A methionine sits on one of the β-strands that form the binding site of the target, an (S)-ureidoglycine aminohydrolase cupin domain-containing protein from Pseudomonadota. Other hydrophobic side chains lie around it, with charged residues toward the margins. The binder is a helical minibinder of 93 residues. Every structure and outcome here is computed, and nothing has been measured.

Target sequence: MTTWLEHVSEDGKLLTGFWEATPGTYRVTYNADEMVHIFEGKATLKADNGDPVTYIAGDSFLVKAGFKGTWMTQQTVRKIFAIRVPQDATSPFGE

Starting binder sequence: QSLSELYREAYRNLRIPEIVAEFIRDLLEVIMELRKEDSERARRIVRALSYAVVGALEGMSEEERDKLFEEMSEEERKELLRAIKEVEEARRQ

Computed backbone of the complex, before any changes:
């Protein structure tokens, strides 16, 4: 997977970028709210305590801070993301 | 493809409306910042963020959209309408 960090808002609250990943499954932890729009591909996001949700090209969705689960890329995903930078900041992906 | 569309519609509504509304306003502010940069890179990012905004807006209920629009500044409303127009024009291709 590859991440491109593109812009930090003038007030420092929002970090935006592009992301691409070929097929694969990853354990993910989100420490910040992240808004996503998928331009290409197909991915399934499953919270440890929830049902899987599949997103495809054209979908926008929010992943809340505190999400723990898996991201499965079924078809190469290209997306834009925006992360609300938390007060006690960690990595942009929440690790 | 109707099955795929139904699937997408079912999942678009599984979010927290207040957080989504705040994100939309933040994204519009970033779009306005980027428009000040007269560059192809900034224009590509603006177009991409416009898709995110419109998609998030489409996932909201009519009541949620009305409340968001009422709370927005006139400048934010103009930018939202511009984003909608840009995405709709792109989708017609």
């Amino acid at each position: 997977m590859t991440t491109w960090l593109e812009h930090v808002s003038e007030d420092g609250k929002l970090l935006t970028g592009f992301w691409e990943a070929t097929p694969g499954t990853y354990r993910v932890t989100y420490n910040a709210d992240e808004m996503v729009h998928i331009f290409e591909g197909k991915a399934t996001l499953k919270a440890d305590n929830g049902d899987p949700v599949t997103y495809i090209a054209g979908d926008s969705f929010l992943v809340k801070a505190g999400f723990k689960g898996t991201w499965m890329t079924q078809q190469t995903v290209r997306k834009i993301f925006a992360i609300r930078v938390p007060q006690d900041a960690t990595s942009p992906f929440g690790e | 493809q109707s099955l795929s569309e139904l699937y997408r519609e079912a999942y678009r509504n599984l979010r927290i409306p207040e957080i989504v509304a705040e994100f939309i306003r933040d994204l519009l502010e970033v779009i306005m910042e980027l428009r000040k940069e007269d560059s192809e890179r900034a224009r590509r990012i603006v177009r991409a963020l416009s898709y995110a905004v419109v998609g998030a807006l489409e996932g909201m209920s009519e009541e949620e959209r009305d409340k968001l629009f009422e709370e927005m500044s006139e400048e934010e409303r103009k930018e939202l309408l511009r984003a909608i127009k840009e995405v709709e024009e792109a989708r017609r291709q």

In the starting model, F23 on the binder's second helix lies against that methionine, target M35, while the third helix crosses target F18, H37, F39 and I80. Each step alters the incumbent, the best design so far, and is judged against it.

The first step is A48E+L49F, and its predicted effect on binding is a large reduction. In the incumbent, binder A48 rests against target F18, F39 and I80, and L49 against T16 and I80. The variant cannot be placed with confidence. A carboxylate in this hydrophobic patch would be costly to bury, and a phenyl ring may crowd it, but the two effects cannot be separated.

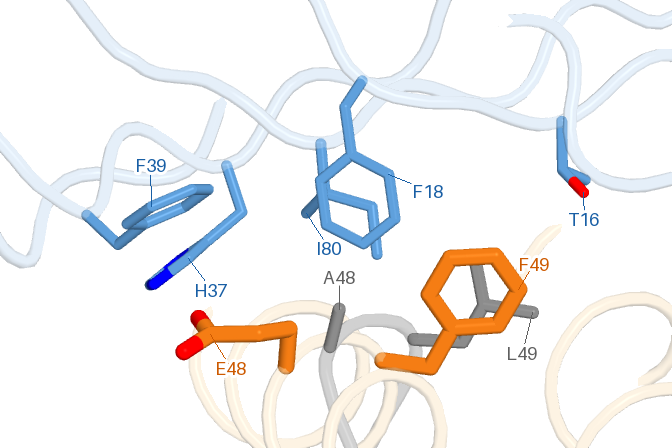
A48E+L49F is shown with target T16, F18, H37, F39 and I80, with old side chains in gray, new ones in orange and target residues in blue. These views use one predicted model apiece and draw its polar contacts as dashes; the text goes by what most predictions agree on, which may be fewer bonds.

For the D26E+A52E variant, predicted affinity declines steeply. Binder D26, on the second helix, touches target L14 and forms a salt bridge with R84, while A52, on the third, has a backbone hydrogen bond to target S60. No reliable binding mode remains. D26E preserves its charge, so the new charge at position 52 is the likelier cause.

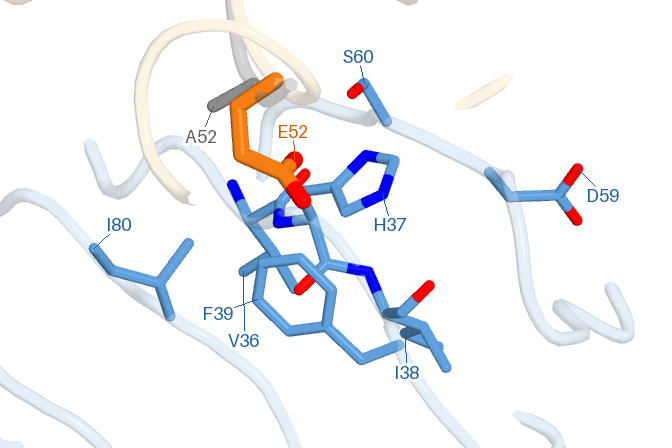
A52E is shown near target V36, H37, F39, S60 and I80, with the variant laid onto the earlier design's pose.

If I19S+F23Y is applied, binding is expected to fall sharply. Binder I19 leans on target L62, and F23 nestles among L14, M35, L62, A82 and the adjoining D33, E34 and R84. Both changes bring hydroxyl groups to a largely nonpolar contact, which may be why the variant finds no dependable placement.

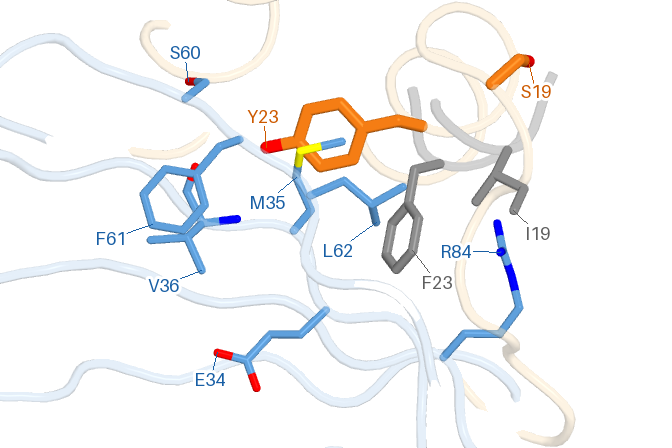
I19S+F23Y is shown near target M35, L62 and R84, with the variant laid onto the earlier design's pose.

Scoring F23Y+A52V suggests poorer binding. Binder Y23 stays in the same pocket and hydrogen-bonds to the backbone of target D33, A82 and R84, but no longer reaches E34 or L62. V52 touches target M35 and gives up the backbone bond to S60. Binder I19 and D26 also lose their packing, and Y51 its bond to target H37. The new hydrogen bonds apparently do not repay this loosening, although tyrosine at position 23 is at least compatible with a bound model.

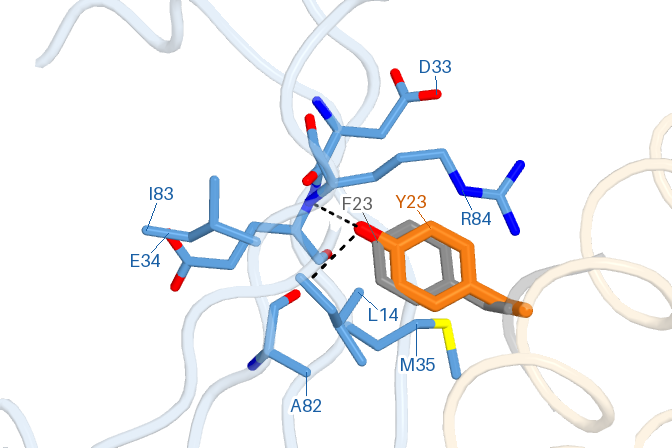
F23Y is shown with target L14, D33, M35, A82 and R84.

The calculations indicate that Y11F+Y51E disfavors complex formation. On the first helix, binder Y11 touches target V53, whereas F11 makes no lasting contact. On the third, E51 still lies against target H37 and F39 but lacks the backbone hydrogen bond that Y51 makes to H37, and binder L27 slips off target L14. An aromatic ring probably covers H37 and F39 better than a carboxylate does.

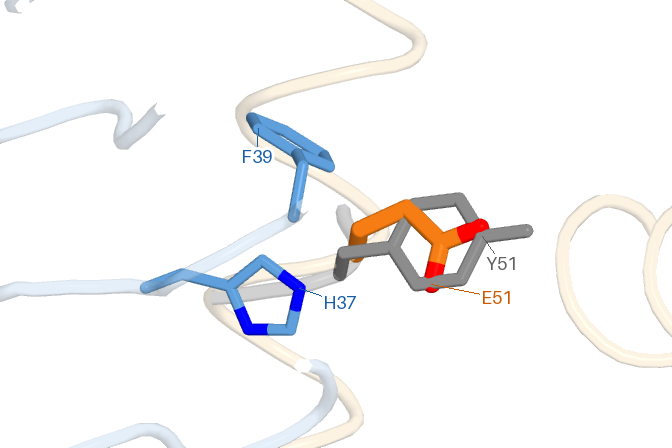
Y51E is shown with target H37 and F39.

With V30R+Y51H, the predicted effect is a severe loss of binding. Binder V30, on the second helix, fits against target H7, S9 and L14, a space that may be too confined for a long, charged arginine. Histidine at position 51 offers target H37 and F39 a smaller, more polar ring. The variant's position is too uncertain to show which matters more.

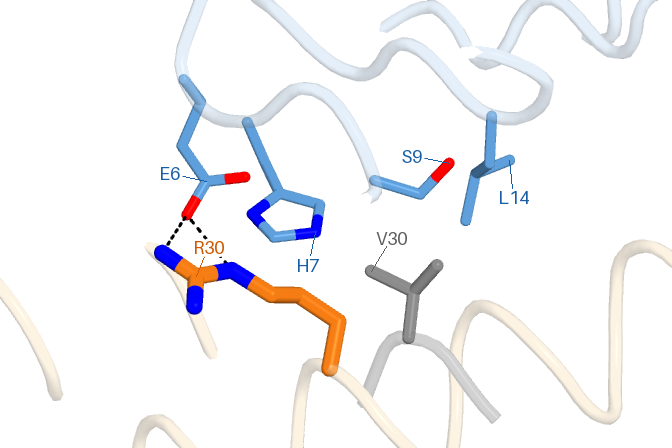
V30R is shown with target E6, H7, S9 and L14.

For I19F+A52R, modelled affinity drops a long way, and no credible complex emerges. A rigid ring replaces the isoleucine that meets target L62, and arginine replaces the alanine beside target S60. Both charges tried at binder position 52 now accompany large losses, which hints at a site hostile to charge, though neither is tested alone.

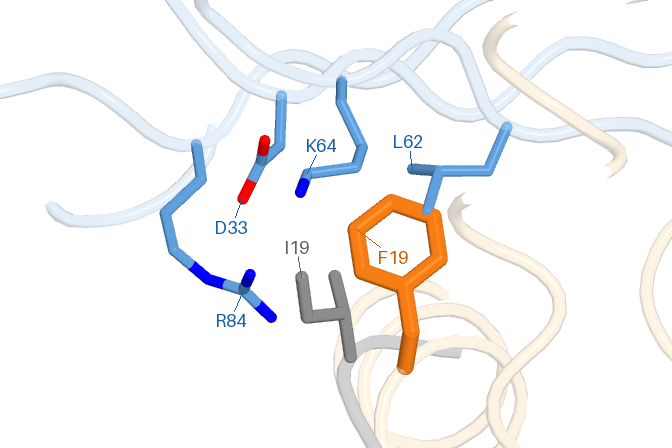
I19F is shown near target D33, L62, K64 and R84, with the variant laid onto the earlier design's pose.

If E22A+L27H is introduced, predicted binding goes down markedly. Binder E22 only grazes target R84, while L27, on the same helix, makes a hydrophobic contact with target L14. The variant has no well-defined bound position. Placing a polar imidazole against leucine seems the greater disturbance, although the acid lost near R84 could contribute.

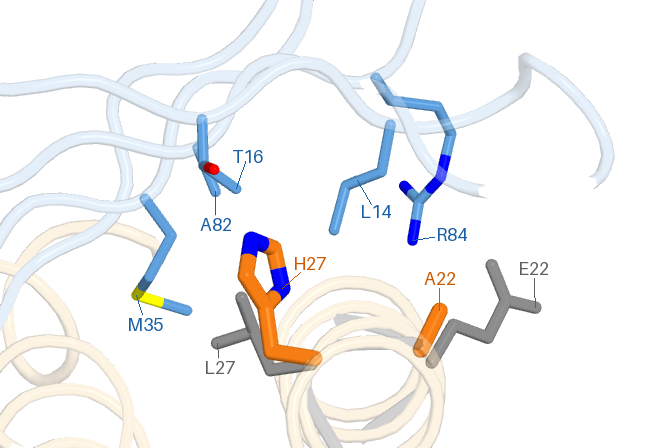
E22A+L27H is shown near target L14, M35, A82 and R84, with the variant laid onto the earlier design's pose.

Scoring Y7S+I45K points to much weaker binding. Binder position 7 has no stable contact with either side chain. I45, on the third helix, covers target E6 and F18, and K45 exchanges this for a hydrogen bond to the backbone of target L5. Binder V30 also leaves target S9 and L14, and R41 loses its bond to the E6 backbone. The lysine plausibly unsettles this end of the interface, though Y7S might affect the binder's own fold.

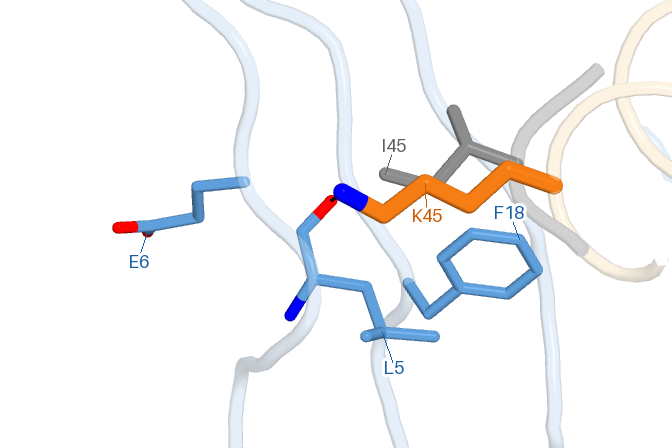
I45K is shown with target L5, E6 and F18.

According to the calculations, D26Q+R41Y strongly disfavors the complex. The changes remove two charge pairs, binder D26 with target R84 and binder R41, on the third helix, with target E6. R41 also hydrogen-bonds to the E6 backbone. Neither replacement can form a salt bridge, which may explain why the binder is no longer reliably placed.

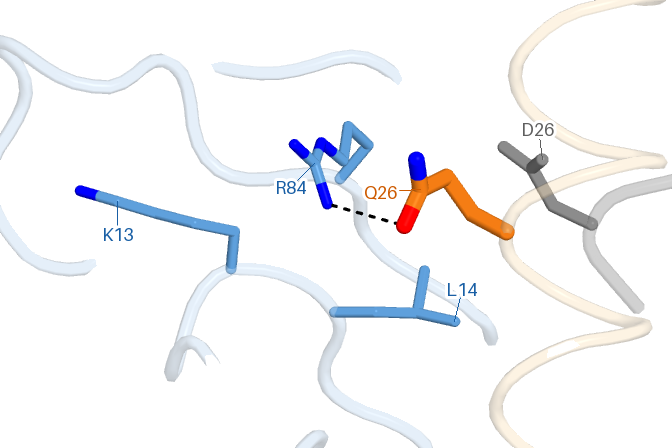
D26Q is shown with target K13, L14 and R84.

The computed effect of I16L+L34M on binding is a reduction. In the loop after the first helix, binder I16 touches target K64, and L16 does not hold that contact. M34, on the second helix, meets target H7 as the leucine does. Both changes are conservative, and the lapse at K64 is the only apparent cost.

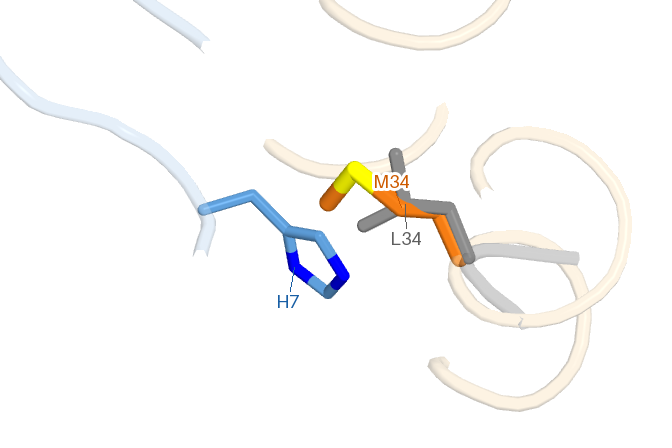
L34M is shown with target H7.

For the I19T+A52M variant, predicted affinity improves, and it becomes the incumbent. Binder M52 keeps the backbone hydrogen bond to target S60 and extends across M35, V36, H37, I80, F81 and A82. T19 trades packing on target L62 for glancing contacts with D33, L62, K64 and R84. The gain therefore probably comes from methionine filling space that alanine leaves empty, though the change is not isolated. Its flexible, uncharged chain could suit a recess that branched valine and charged residues fit poorly.

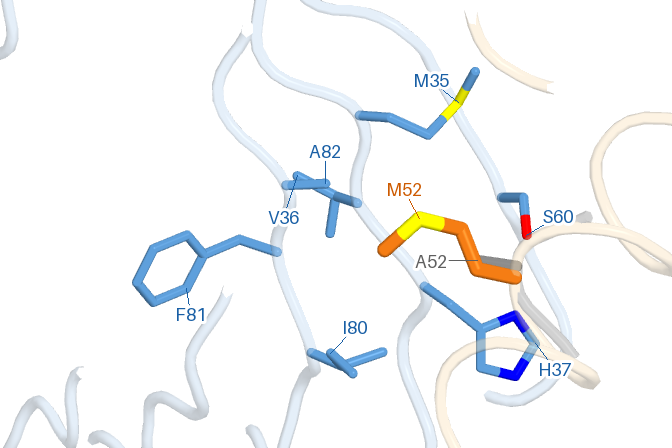
A52M is shown with target M35, V36, H37, S60, I80, F81 and A82.

If Y7E+I16A is added, binding is expected to go up, and this pair is carried forward with I19T+A52M. Binder I16 has no persistent contact in the design it is compared with, whereas A16 touches target K64, and binder V20 gains a contact with target M35. A smaller loop residue may let the second helix settle closer. E7 lies near the like charge of target D51, so its contacts offer no reason for a gain.

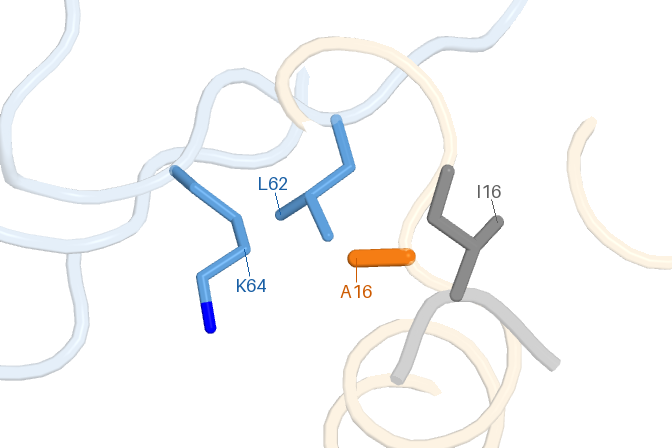
I16A is shown with target L62 and K64.

Scoring N13T+L34F suggests essentially unchanged binding, and the incumbent stays. Binder position 13, on the first helix, stays clear of the target, and F34 meets target H7 as L34 does. Binder V30 gains a contact with H7, while A16, V20 and D26 lose packing on target K64, M35 and L14, respectively. Position 34 appears to have room for a larger hydrophobic group.

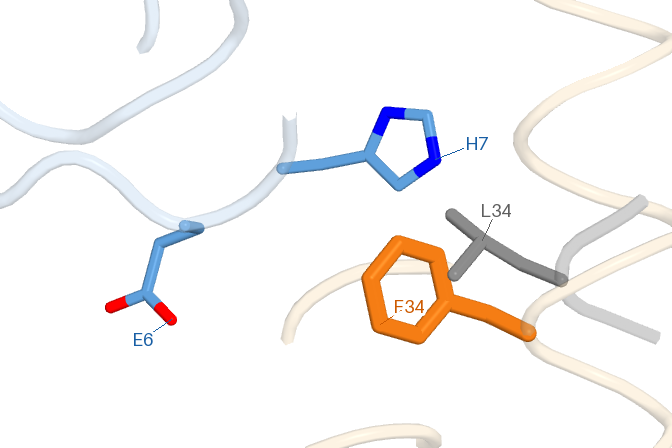
L34F is shown with target E6 and H7.

The calculations indicate that A48I+G55A heavily disfavors binding. Both changes add bulk to the third helix, where binder A48 faces target F18, F39 and I80 and G55 just skims target S60. No trustworthy arrangement results. Since isoleucine is nonpolar, crowding is the more natural inference here, and it would also fit the earlier glutamate at position 48.

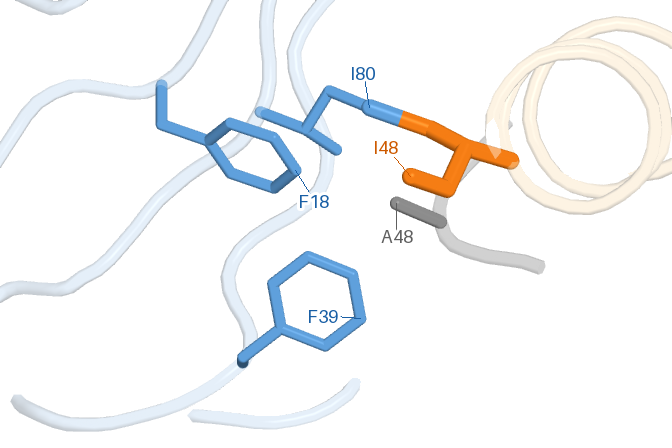
A48I is shown with target F18, F39 and I80.

For N13E+L27H, the predicted effect is a large reduction, with no settled binding mode. Binder N13 makes no regular contact with the target, while L27 rests on target L14. L27H has now accompanied a large loss with two different peripheral changes, which strengthens the inference that L14 needs a nonpolar partner here.

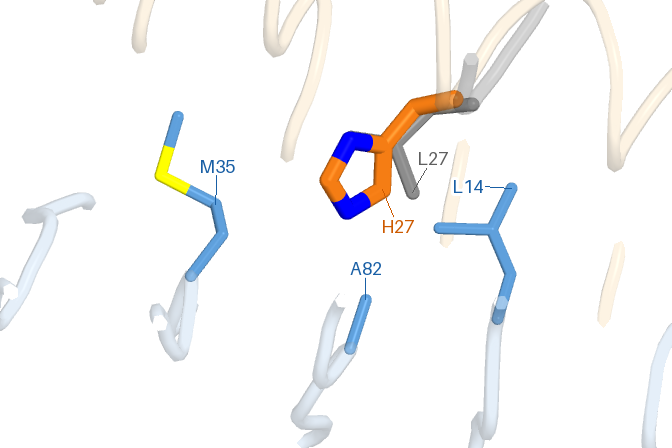
L27H is shown with target L14, M35 and A82.

In the A16L+E33W variant, computed affinity declines sharply. Binder L16 retains the contact with target K64. E33, on the second helix, hydrogen-bonds to target H7 and the backbone of E10 and touches S9 and E10, whereas W33 only lies against E10. Binder R44 also comes away from target F18. The lost hydrogen bonds seem to outweigh any relief of repulsion from E10, though leucine at position 16 also features in an earlier loss.

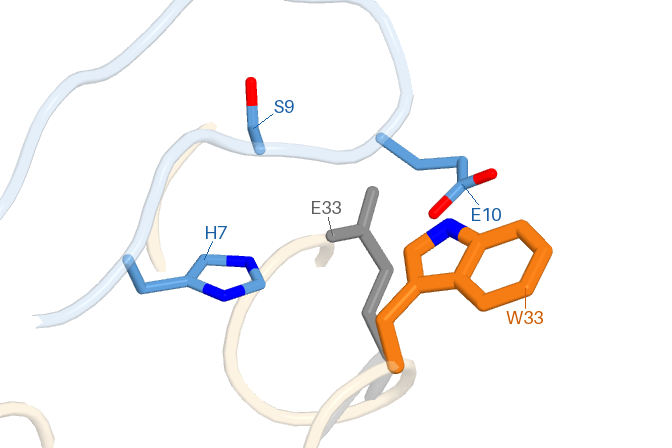
E33W is shown with target H7, S9 and E10.

If D26I+R44K is applied, predicted binding stays about level, and the incumbent is kept. Binder I26 replaces the salt bridge to target R84 with packing on that residue and still touches L14. K44, on the third helix, remains on target F18 but lacks the arginine's salt bridge to E6, and binder L27 loses its contact with L14. These two salt bridges appear dispensable, perhaps because nonpolar contact compensates.

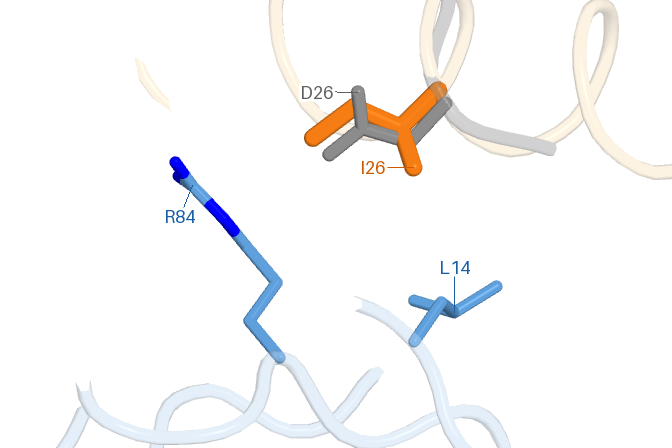
D26I is shown with target L14 and R84.

The best design overall carries Y7E+I16A+I19T+A52M. It is predicted to bind far better than the starting design, and its interface is modelled with confidence.

Final binder sequence: QSLSELEREAYRNLRAPETVAEFIRDLLEVIMELRKEDSERARRIVRALSYMVVGALEGMSEEERDKLFEEMSEEERKELLRAIKEVEEARRQ

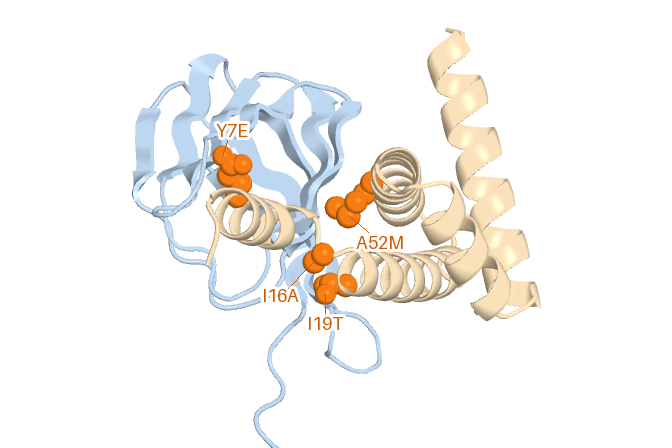
The whole final complex is shown with the target in pale blue, the binder in pale orange and the side chains that differ from the start as orange spheres.

The predictions favor a hydrophobic center: binder F23 among target L14, M35, L62 and A82, and a long, flexible, uncharged residue such as M52 reaching toward M35, H37 and I80. Around it they favor nonpolar L27 and V30 on target L14, I45 and L49 along the third helix, aromatic Y51 on target H37 and F39, and small residues at binder positions 16 and 48. At the rim, they favor keeping binder E33 bonded to target H7 and E10, and R41 paired with target E6, while positions 26, 34 and 44 allow some variation. The changes to avoid are charge at binder positions 30, 45, 48 and 52, histidine at 27, and added bulk where the third helix lies close to the sheet. Because every change is tested in a pair, each preference for a single position remains an inference.